The target is a putative transcription repressor of the PLATZ family from Medicago truncatula.

Target sequence: MMCVPWLVNLLAITSFFATCEAHPNKSRNERNKFCLDCNENPLCESCIESRHKDHLVIQIRRSSYNEVVKTTEIYKHVDLLGIQTYVINSSSVVYLNKRAHAQSKRFDLEKIGHSRDSFCKRCDIYLMDSTYFCSLACKVNLWSQSHFFLYNISMILGLDFVQKNFT

Starting antibody Fv, numbered sequentially along each chain: VH: QVQLVQSGAEVKKPGASVKVSCKASGYTITDRPLGWFRQAPGQGLEWIGDIYLSLRVRNYNEIFKGKATMTADTSTNTAYMELSSLRSEDTAVYYCSRTLPYNIPDYWGQGTLVTVSS VL: DIQMTQRPDSLSASVGDRVTMSCKSSQSLYLKSKNENLLTWYQQKPGQPPKLLIYWASTRASGVPDRFSGSGSGTDFTFTISSLQPEDIATYYCQNSRRLPITFGQGTKVEIK

This is the structural model for those sequences.
Amino acid sequence: MMCVPWLVNLLAITSFFATCEAHPNKSRNERNKFCLDCNENPLCESCIESRHKDHLVIQIRRSSYNEVVKTTEIYKHVDLLGIQTYVINSSSVVYLNKRAHAQSKRFDLEKIGHSRDSFCKRCDIYLMDSTYFCSLACKVNLWSQSHFFLYNISMILGLDFVQKNFT
Amino acid sequence: QVQLVQSGAEVKKPGASVKVSCKASGYTITDRPLGWFRQAPGQGLEWIGDIYLSLRVRNYNEIFKGKATMTADTSTNTAYMELSSLRSEDTAVYYCSRTLPYNIPDYWGQGTLVTVSS
Amino acid sequence: DIQMTQRPDSLSASVGDRVTMSCKSSQSLYLKSKNENLLTWYQQKPGQPPKLLIYWASTRASGVPDRFSGSGSGTDFTFTISSLQPEDIATYYCQNSRRLPITFGQGTKVEIK
């Protein structure tokens, strides 16, 4: 199975935003940081300052009931090509996982003449732009299930590096 | 086949501005970060910054903030880099490059010589 | 900023010789989560742009002859040409790919005797 271990771990984490047990009395002690150098459980700001000062760290942010990361923080570490971006609080972000309450009524959208290119190739959630995936997880999961599909997208879009780095 | 073709050499007076173009073919410039670099005569390479339009990213080396401005025109598949307030030490060959994840410039333009002299 | 130092500044060798050069970084280029050293090597011939040869310290780019190789880890890296060819006359640069700003070594110039 071809995978990027830190990305797979990041996408599987369900414990973001819990209070840090090592810093229970600090302000801003929620665990909203992920260290790419260590690939460990989520960390709070004080954990980063104490043991991860010079490490590559990204911040996970909650948007409604979903987890996002700013594109400016992650684009150097993962190929975001084909992933739908969103603007939240004046920042460009991507979702880690499929949005929990997003509508995927493809049948209803097709009645209004909507293109199938406007839906996530993995989970069928509507996409506002002409992109292919709603989230990092959908791009990773489709790659794991269909190397041929990702290869054809890479050939169309010139993404030879994506296949090498994504897996 | 990926190709980056840059505008021709320029000669400028101190205090002027210059705008270098980089036209891509074989890929769409919105699909990858495009980096800008310079190399003064007989010297090594220096990173100016990169632009990744589809992700709304413009990332400048701190020493070029306020000096360099990166833009692009998606309809012509062309990126631009403008340097303002030129000084003689800005004399260099300027390169554009497509950049892969983990900071790997893989395809480079042919370079644009900018000469700043009184 | 990560400083990159190459040695020697220049070297001269005969066709067929094994050529080595070093690159040292002021900080580790190792990324544990990927288990790779994020160090890149380029060849630059006079009047030409740099050409990507090696990335992640030891991975050859597509179309690069197998006489070119890279090794090392952490802060110490080596680039090797196993059998120098006349077309290998160039300056070779290492690049920090680990952290911004992107930084380059000063180069090693390779000449034929």

The structures and effects described here are a model's predictions, and none has been verified by experiment.

The predicted verdict on the heavy D106E variant is that it harms binding. Heavy D106, in CDR-H3, has no lasting contact with the target, yet with the longer glutamate the model cannot place the binder reliably. Contacts do not explain this, though the aspartate may help shape its loop.

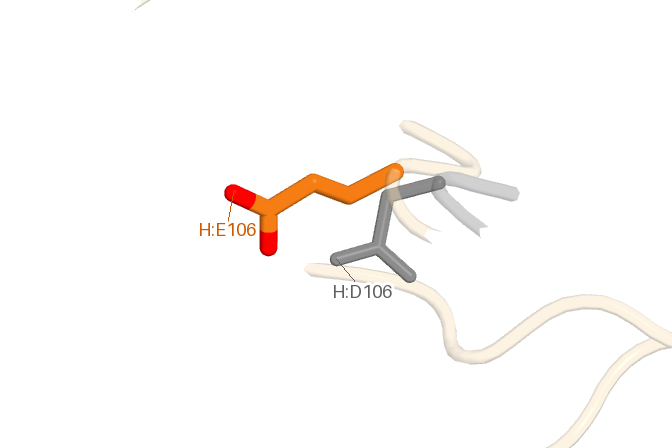
Heavy D106E, with no target residue near enough to draw; close-ups show the old side chain in gray, the new in orange and target residues in blue. Dashes in these pictures mark polar contacts in a single prediction; some don't hold up in repeat predictions, and the text doesn't count them.

The heavy R98N + light Y30H + light S33Y variant is expected to bind far less avidly than the best design so far, still the starting one. Heavy R98 makes no regular target contact, and light Y30 only grazes target D37. Light S33, in CDR-L1, nestles against target W6, L36 and N39 and hydrogen-bonds to the L36 backbone. The variant's binding mode is uncertain. A tyrosine may be too bulky for the serine's niche, but the three changes cannot be judged separately.

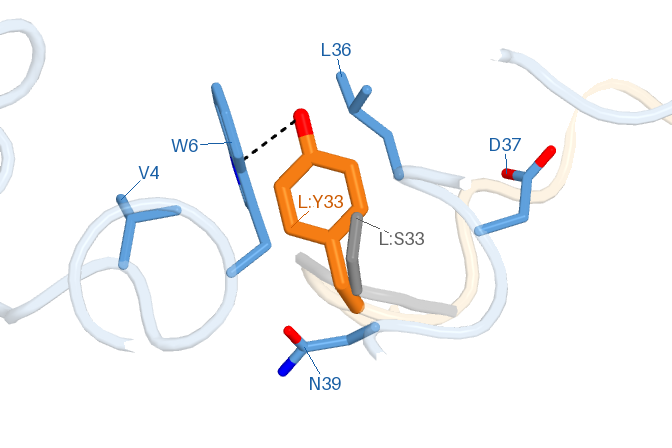
Light S33Y beside target W6, L36, D37 and N39.

With heavy R56Q, the modelled binder appears to hold the target less tightly. The arginine, in CDR-H2, brushes target V87 and S92, and the glutamine variant has no dependable placement. Such light contact hardly accounts for the loss, although the arginine's reach or charge may matter.

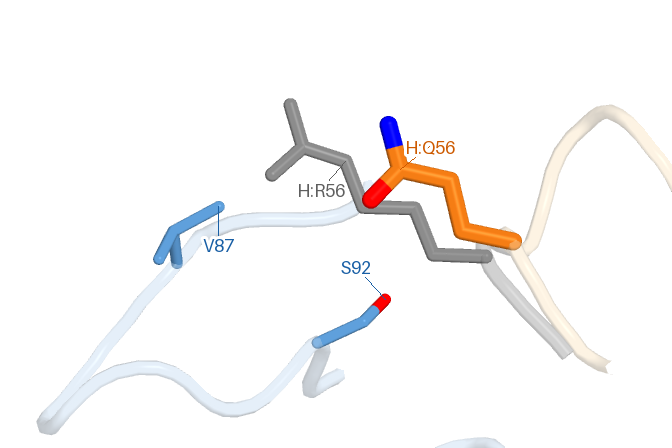
Heavy R56Q near target V87 and S92.

The heavy D31Q variant is predicted to associate less readily than the best design so far. The aspartate, in CDR-H1, rests against target L81, and with glutamine the arrangement of the complex becomes doubtful. No salt bridge to the target is at stake, so the short side chain may simply fit better.

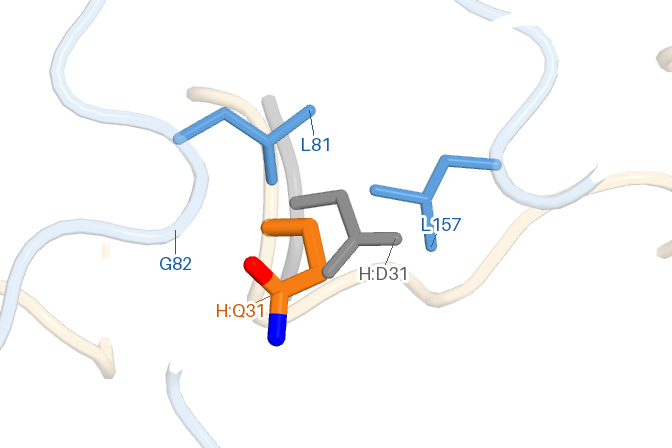
Heavy D31Q with target L81, G82 and L157.

With heavy L55M, the computed complex seems more tightly bound. The leucine, in CDR-H2, lies against target T71 and L80 while its backbone hydrogen-bonds to target T71 and S92. Methionine keeps all of this and also reaches target T85. Its long, flexible side chain probably follows this surface more closely. The change is carried forward.

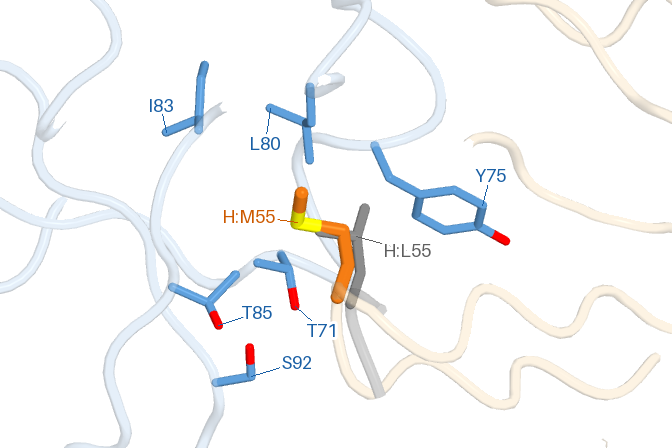
Heavy L55M among target T71, Y75, L80, I83, T85 and S92.

With heavy R32M, the binder is predicted to rank far below the best design so far. The arginine, in CDR-H1, forms a salt bridge with target D79, and the methionine variant cannot be positioned with confidence. Methionine offers length without charge, which suggests that the ion pair is an anchor.

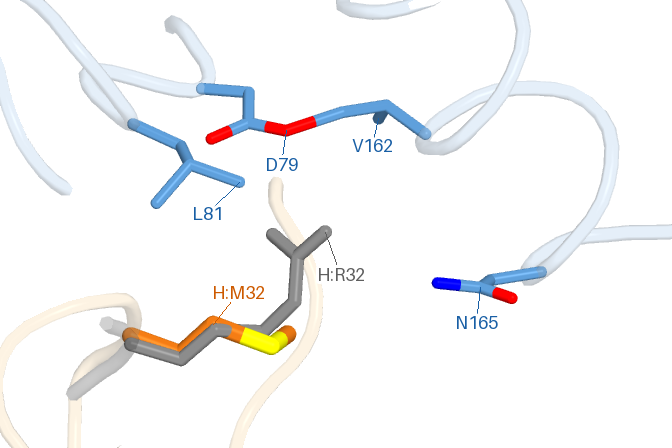
Heavy R32M, overlaid on the earlier design's pose, with target D79, L81, V162 and N165.

For heavy L100A, the computed verdict is strongly detrimental. The leucine, in CDR-H3, leans on target F166, whereas the alanine meets target L159 instead. Light S33 gains a backbone hydrogen bond with target D37, but this does not compensate. A methyl group probably covers too little of the hydrophobic surface near the target's C-terminus.

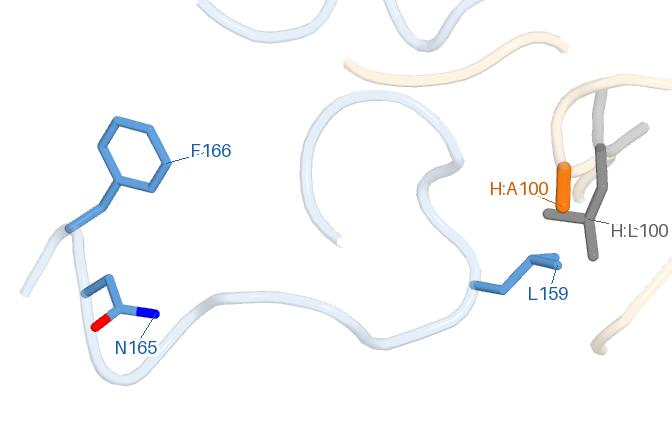
Heavy L100A with target L159, N165 and F166.

The heavy S54A variant is expected to bind about as avidly as the best design so far. Serine and alanine both only skim target T85, so the hydroxyl seems to add little at this spot in CDR-H2. The serine stays.

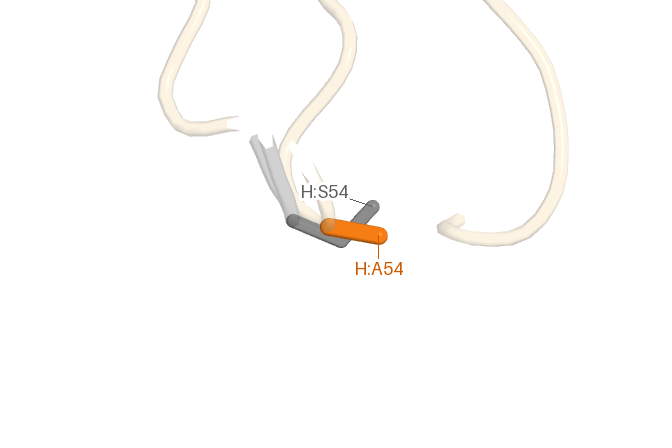
Heavy S54A, with no target residue within drawing range.

With heavy M55I, the binder appears in the model to bind much less tightly. Isoleucine retains the methionine's backbone hydrogen bonds and its contacts with target T71, L80 and T85, and even adds target Y75, so the contacts do not explain the drop. Unlike leucine and methionine, isoleucine branches right next to the backbone, which may strain the loop.

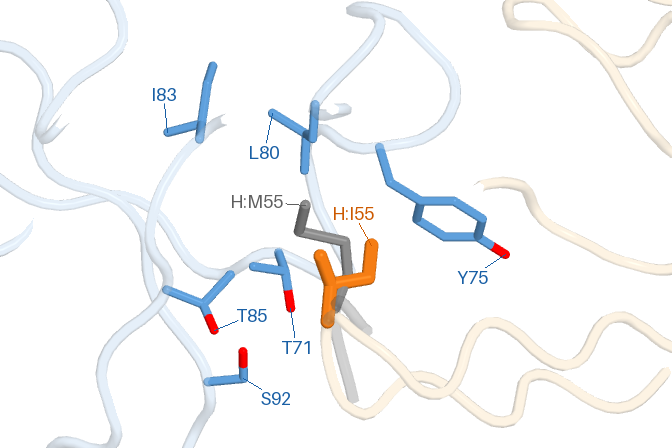
Heavy M55I among target T71, Y75, L80, I83, T85 and S92.

The heavy M55L + heavy I104V + light W56M variant is predicted to associate far less readily than the best design so far. It gives up the methionine that reaches target T85 and shrinks two side chains that contact target F166, one in CDR-H3 and one in CDR-L2. No trustworthy binding mode emerges. Heavy L55 allows a defined interface in the starting design, so thinner cover over F166 may contribute, though neither of those changes is tried alone.

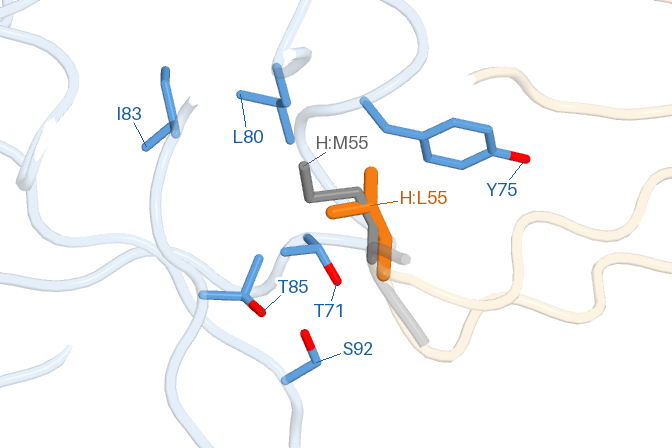
Heavy M55L with target T71, Y75, L80, I83, T85 and S92.

With heavy R32G, the modelled complex seems much more loosely bound. Glycine removes the side chain that pairs with target D79, and the binder's placement is again unresolved. Since a long neutral residue and a minimal one both fare badly here, the missing charge is the likeliest common cause.

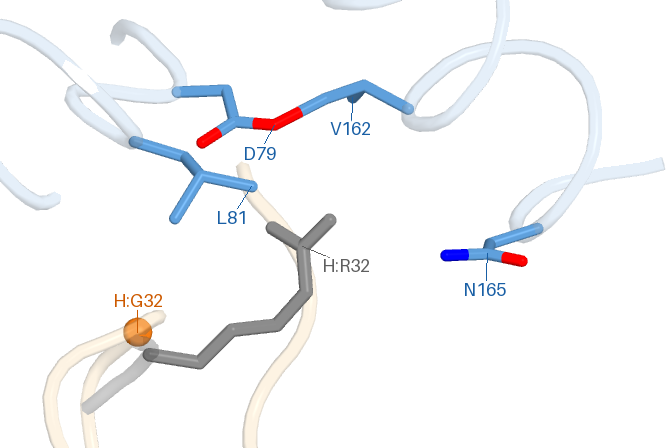
Heavy R32G, superposed on the earlier design's pose, with target D79, L81, V162 and N165.

With heavy N59G, the binder's predicted affinity ranks below that of the best design so far. The asparagine, in CDR-H2, hydrogen-bonds to target Y75, while glycine makes no persistent contact. Light R98 also loses touch with target L56. The amide probably helps hold the tyrosine in place.

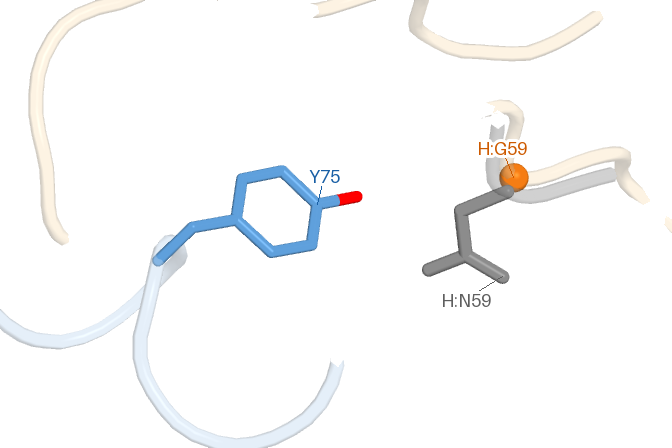
Heavy N59G beside target Y75.

The predicted verdict on light R98Y is beneficial. The arginine, in CDR-L3, forms a salt bridge with target D37 and lies against target L56. Tyrosine keeps the L56 contact, trades the salt bridge for a hydrogen bond to D37, and adds one to the backbone of target D54. Light S33 also gains a backbone hydrogen bond with D37. A rigid ring with a polar tip seems to suit this mixed surface better than a flexible cation. The change joins heavy L55M.

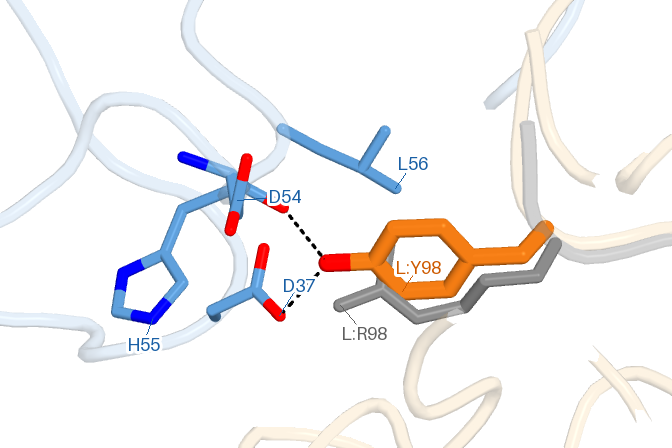
Light R98Y with target D37, D54, H55 and L56.

The light K34N + light E36Y + light L100D variant is expected to bind more avidly than the best design so far. In CDR-L1, two residues without regular target contacts give way to N34, which grazes target C3 and P5, and Y36, which grazes target M1 and C3. In CDR-L3, a leucine lying against target K76 becomes an aspartate that forms a salt bridge with it. Heavy L100 and light W56 also gain contact with target L159. The charge pairing is a plausible contributor, but no variant isolates it. All three changes are kept.

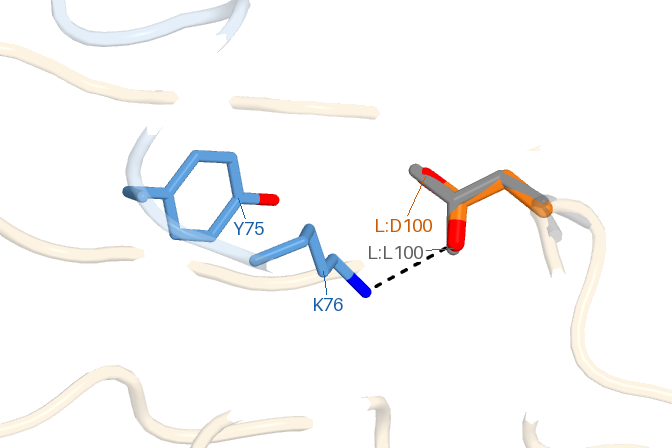
Light L100D with target Y75 and K76.

With light K32P, the modelled binder appears to bind about as tightly as before. The lysine, in CDR-L1, now only brushes target D37, and proline sits more fully against it. Neither forms a salt bridge, so the charge seems dispensable. The lysine remains.

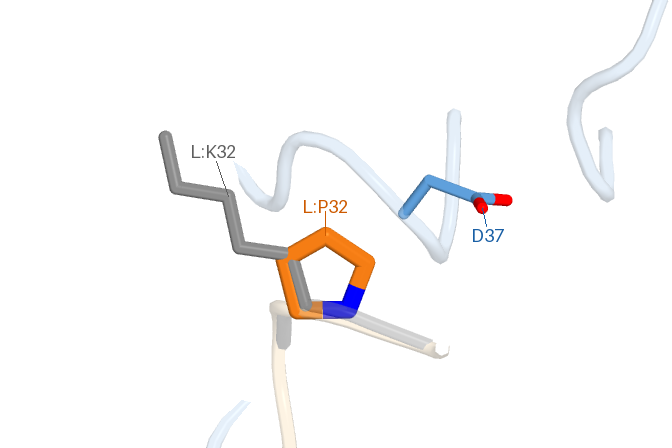
Light K32P beside target D37.

The light I102E variant is predicted to associate about as readily as the best design so far. The isoleucine, in CDR-L3, scarcely reaches target K76, whereas glutamate forms a salt bridge with it. Heavy N59 also settles against target Y75, and light D100 against K76. That lysine already pairs with heavy D50 and light D100, so another acid may only repay the cost of shedding its water. The change is not adopted.

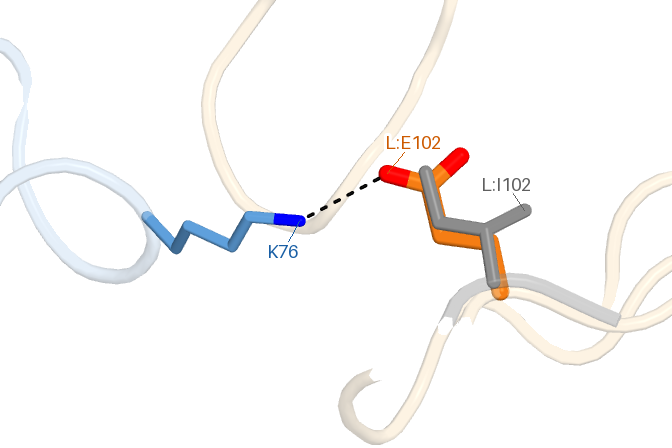
Light I102E beside target K76.

With light R99K, the computed complex seems about as tightly bound. The arginine, in CDR-L3, hydrogen-bonds to the backbone of target D54 and H55 and rests on target L56. Lysine loses only the H55 bond, which suggests that either long cation can serve. The arginine is retained.

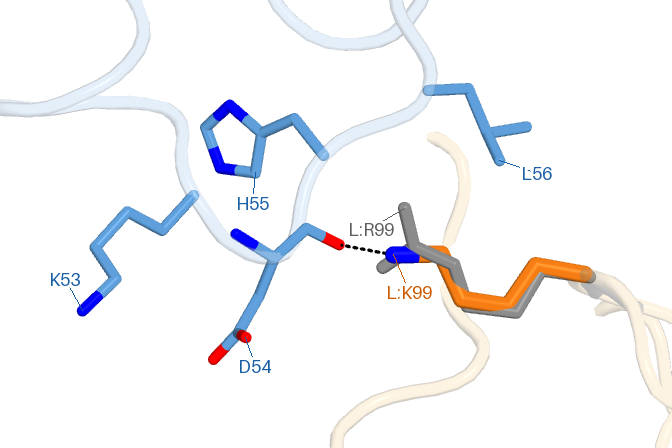
Light R99K with target K53, D54, H55 and L56.

The best design overall carries heavy L55M + light K34N + light E36Y + light R98Y + light L100D. It is predicted to bind far better than the starting design, with a confidently modelled interface.

Final sequence: VH: QVQLVQSGAEVKKPGASVKVSCKASGYTITDRPLGWFRQAPGQGLEWIGDIYLSMRVRNYNEIFKGKATMTADTSTNTAYMELSSLRSEDTAVYYCSRTLPYNIPDYWGQGTLVTVSS VL: DIQMTQRPDSLSASVGDRVTMSCKSSQSLYLKSNNYNLLTWYQQKPGQPPKLLIYWASTRASGVPDRFSGSGSGTDFTFTISSLQPEDIATYYCQNSYRDPITFGQGTKVEIK

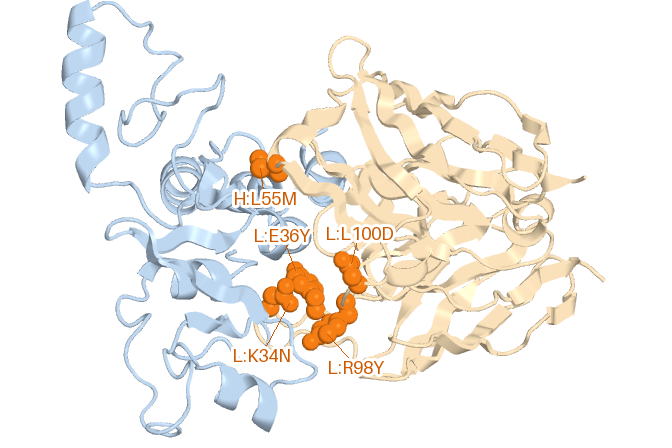
The final complex, with the target in pale blue, the binder in pale orange and side chains that differ from the start as orange spheres.

The predictions favor a binder centered on the target's stretch from T71 to L81. Target D79 calls for a positive partner, the arginine at heavy 32. Target Y75 takes hydrogen bonds from heavy D50 and N59, with heavy P33, Y52 and V57 around it. Target K76 pairs with acids at heavy 50 and light 100 and hydrogen-bonds with heavy Y102 and N103, while a further acid brings no evident gain. The surface formed by target T71, L80 and T85 prefers methionine at heavy 55.

On the flanks, the favored residues are a sizeable hydrophobe at heavy 100 for the target's L159 and F166 region, tyrosine at light 98 to span target D37, D54 and L56, and a long cation at light 99. Heavy 54 and light 32 tolerate the changes tried. The predictions argue against neutralizing heavy 32, putting isoleucine at heavy 55, or trimming heavy 59 or 100. They also favor leaving heavy D31, R56 and D106 alone, however modest their direct contact with the target.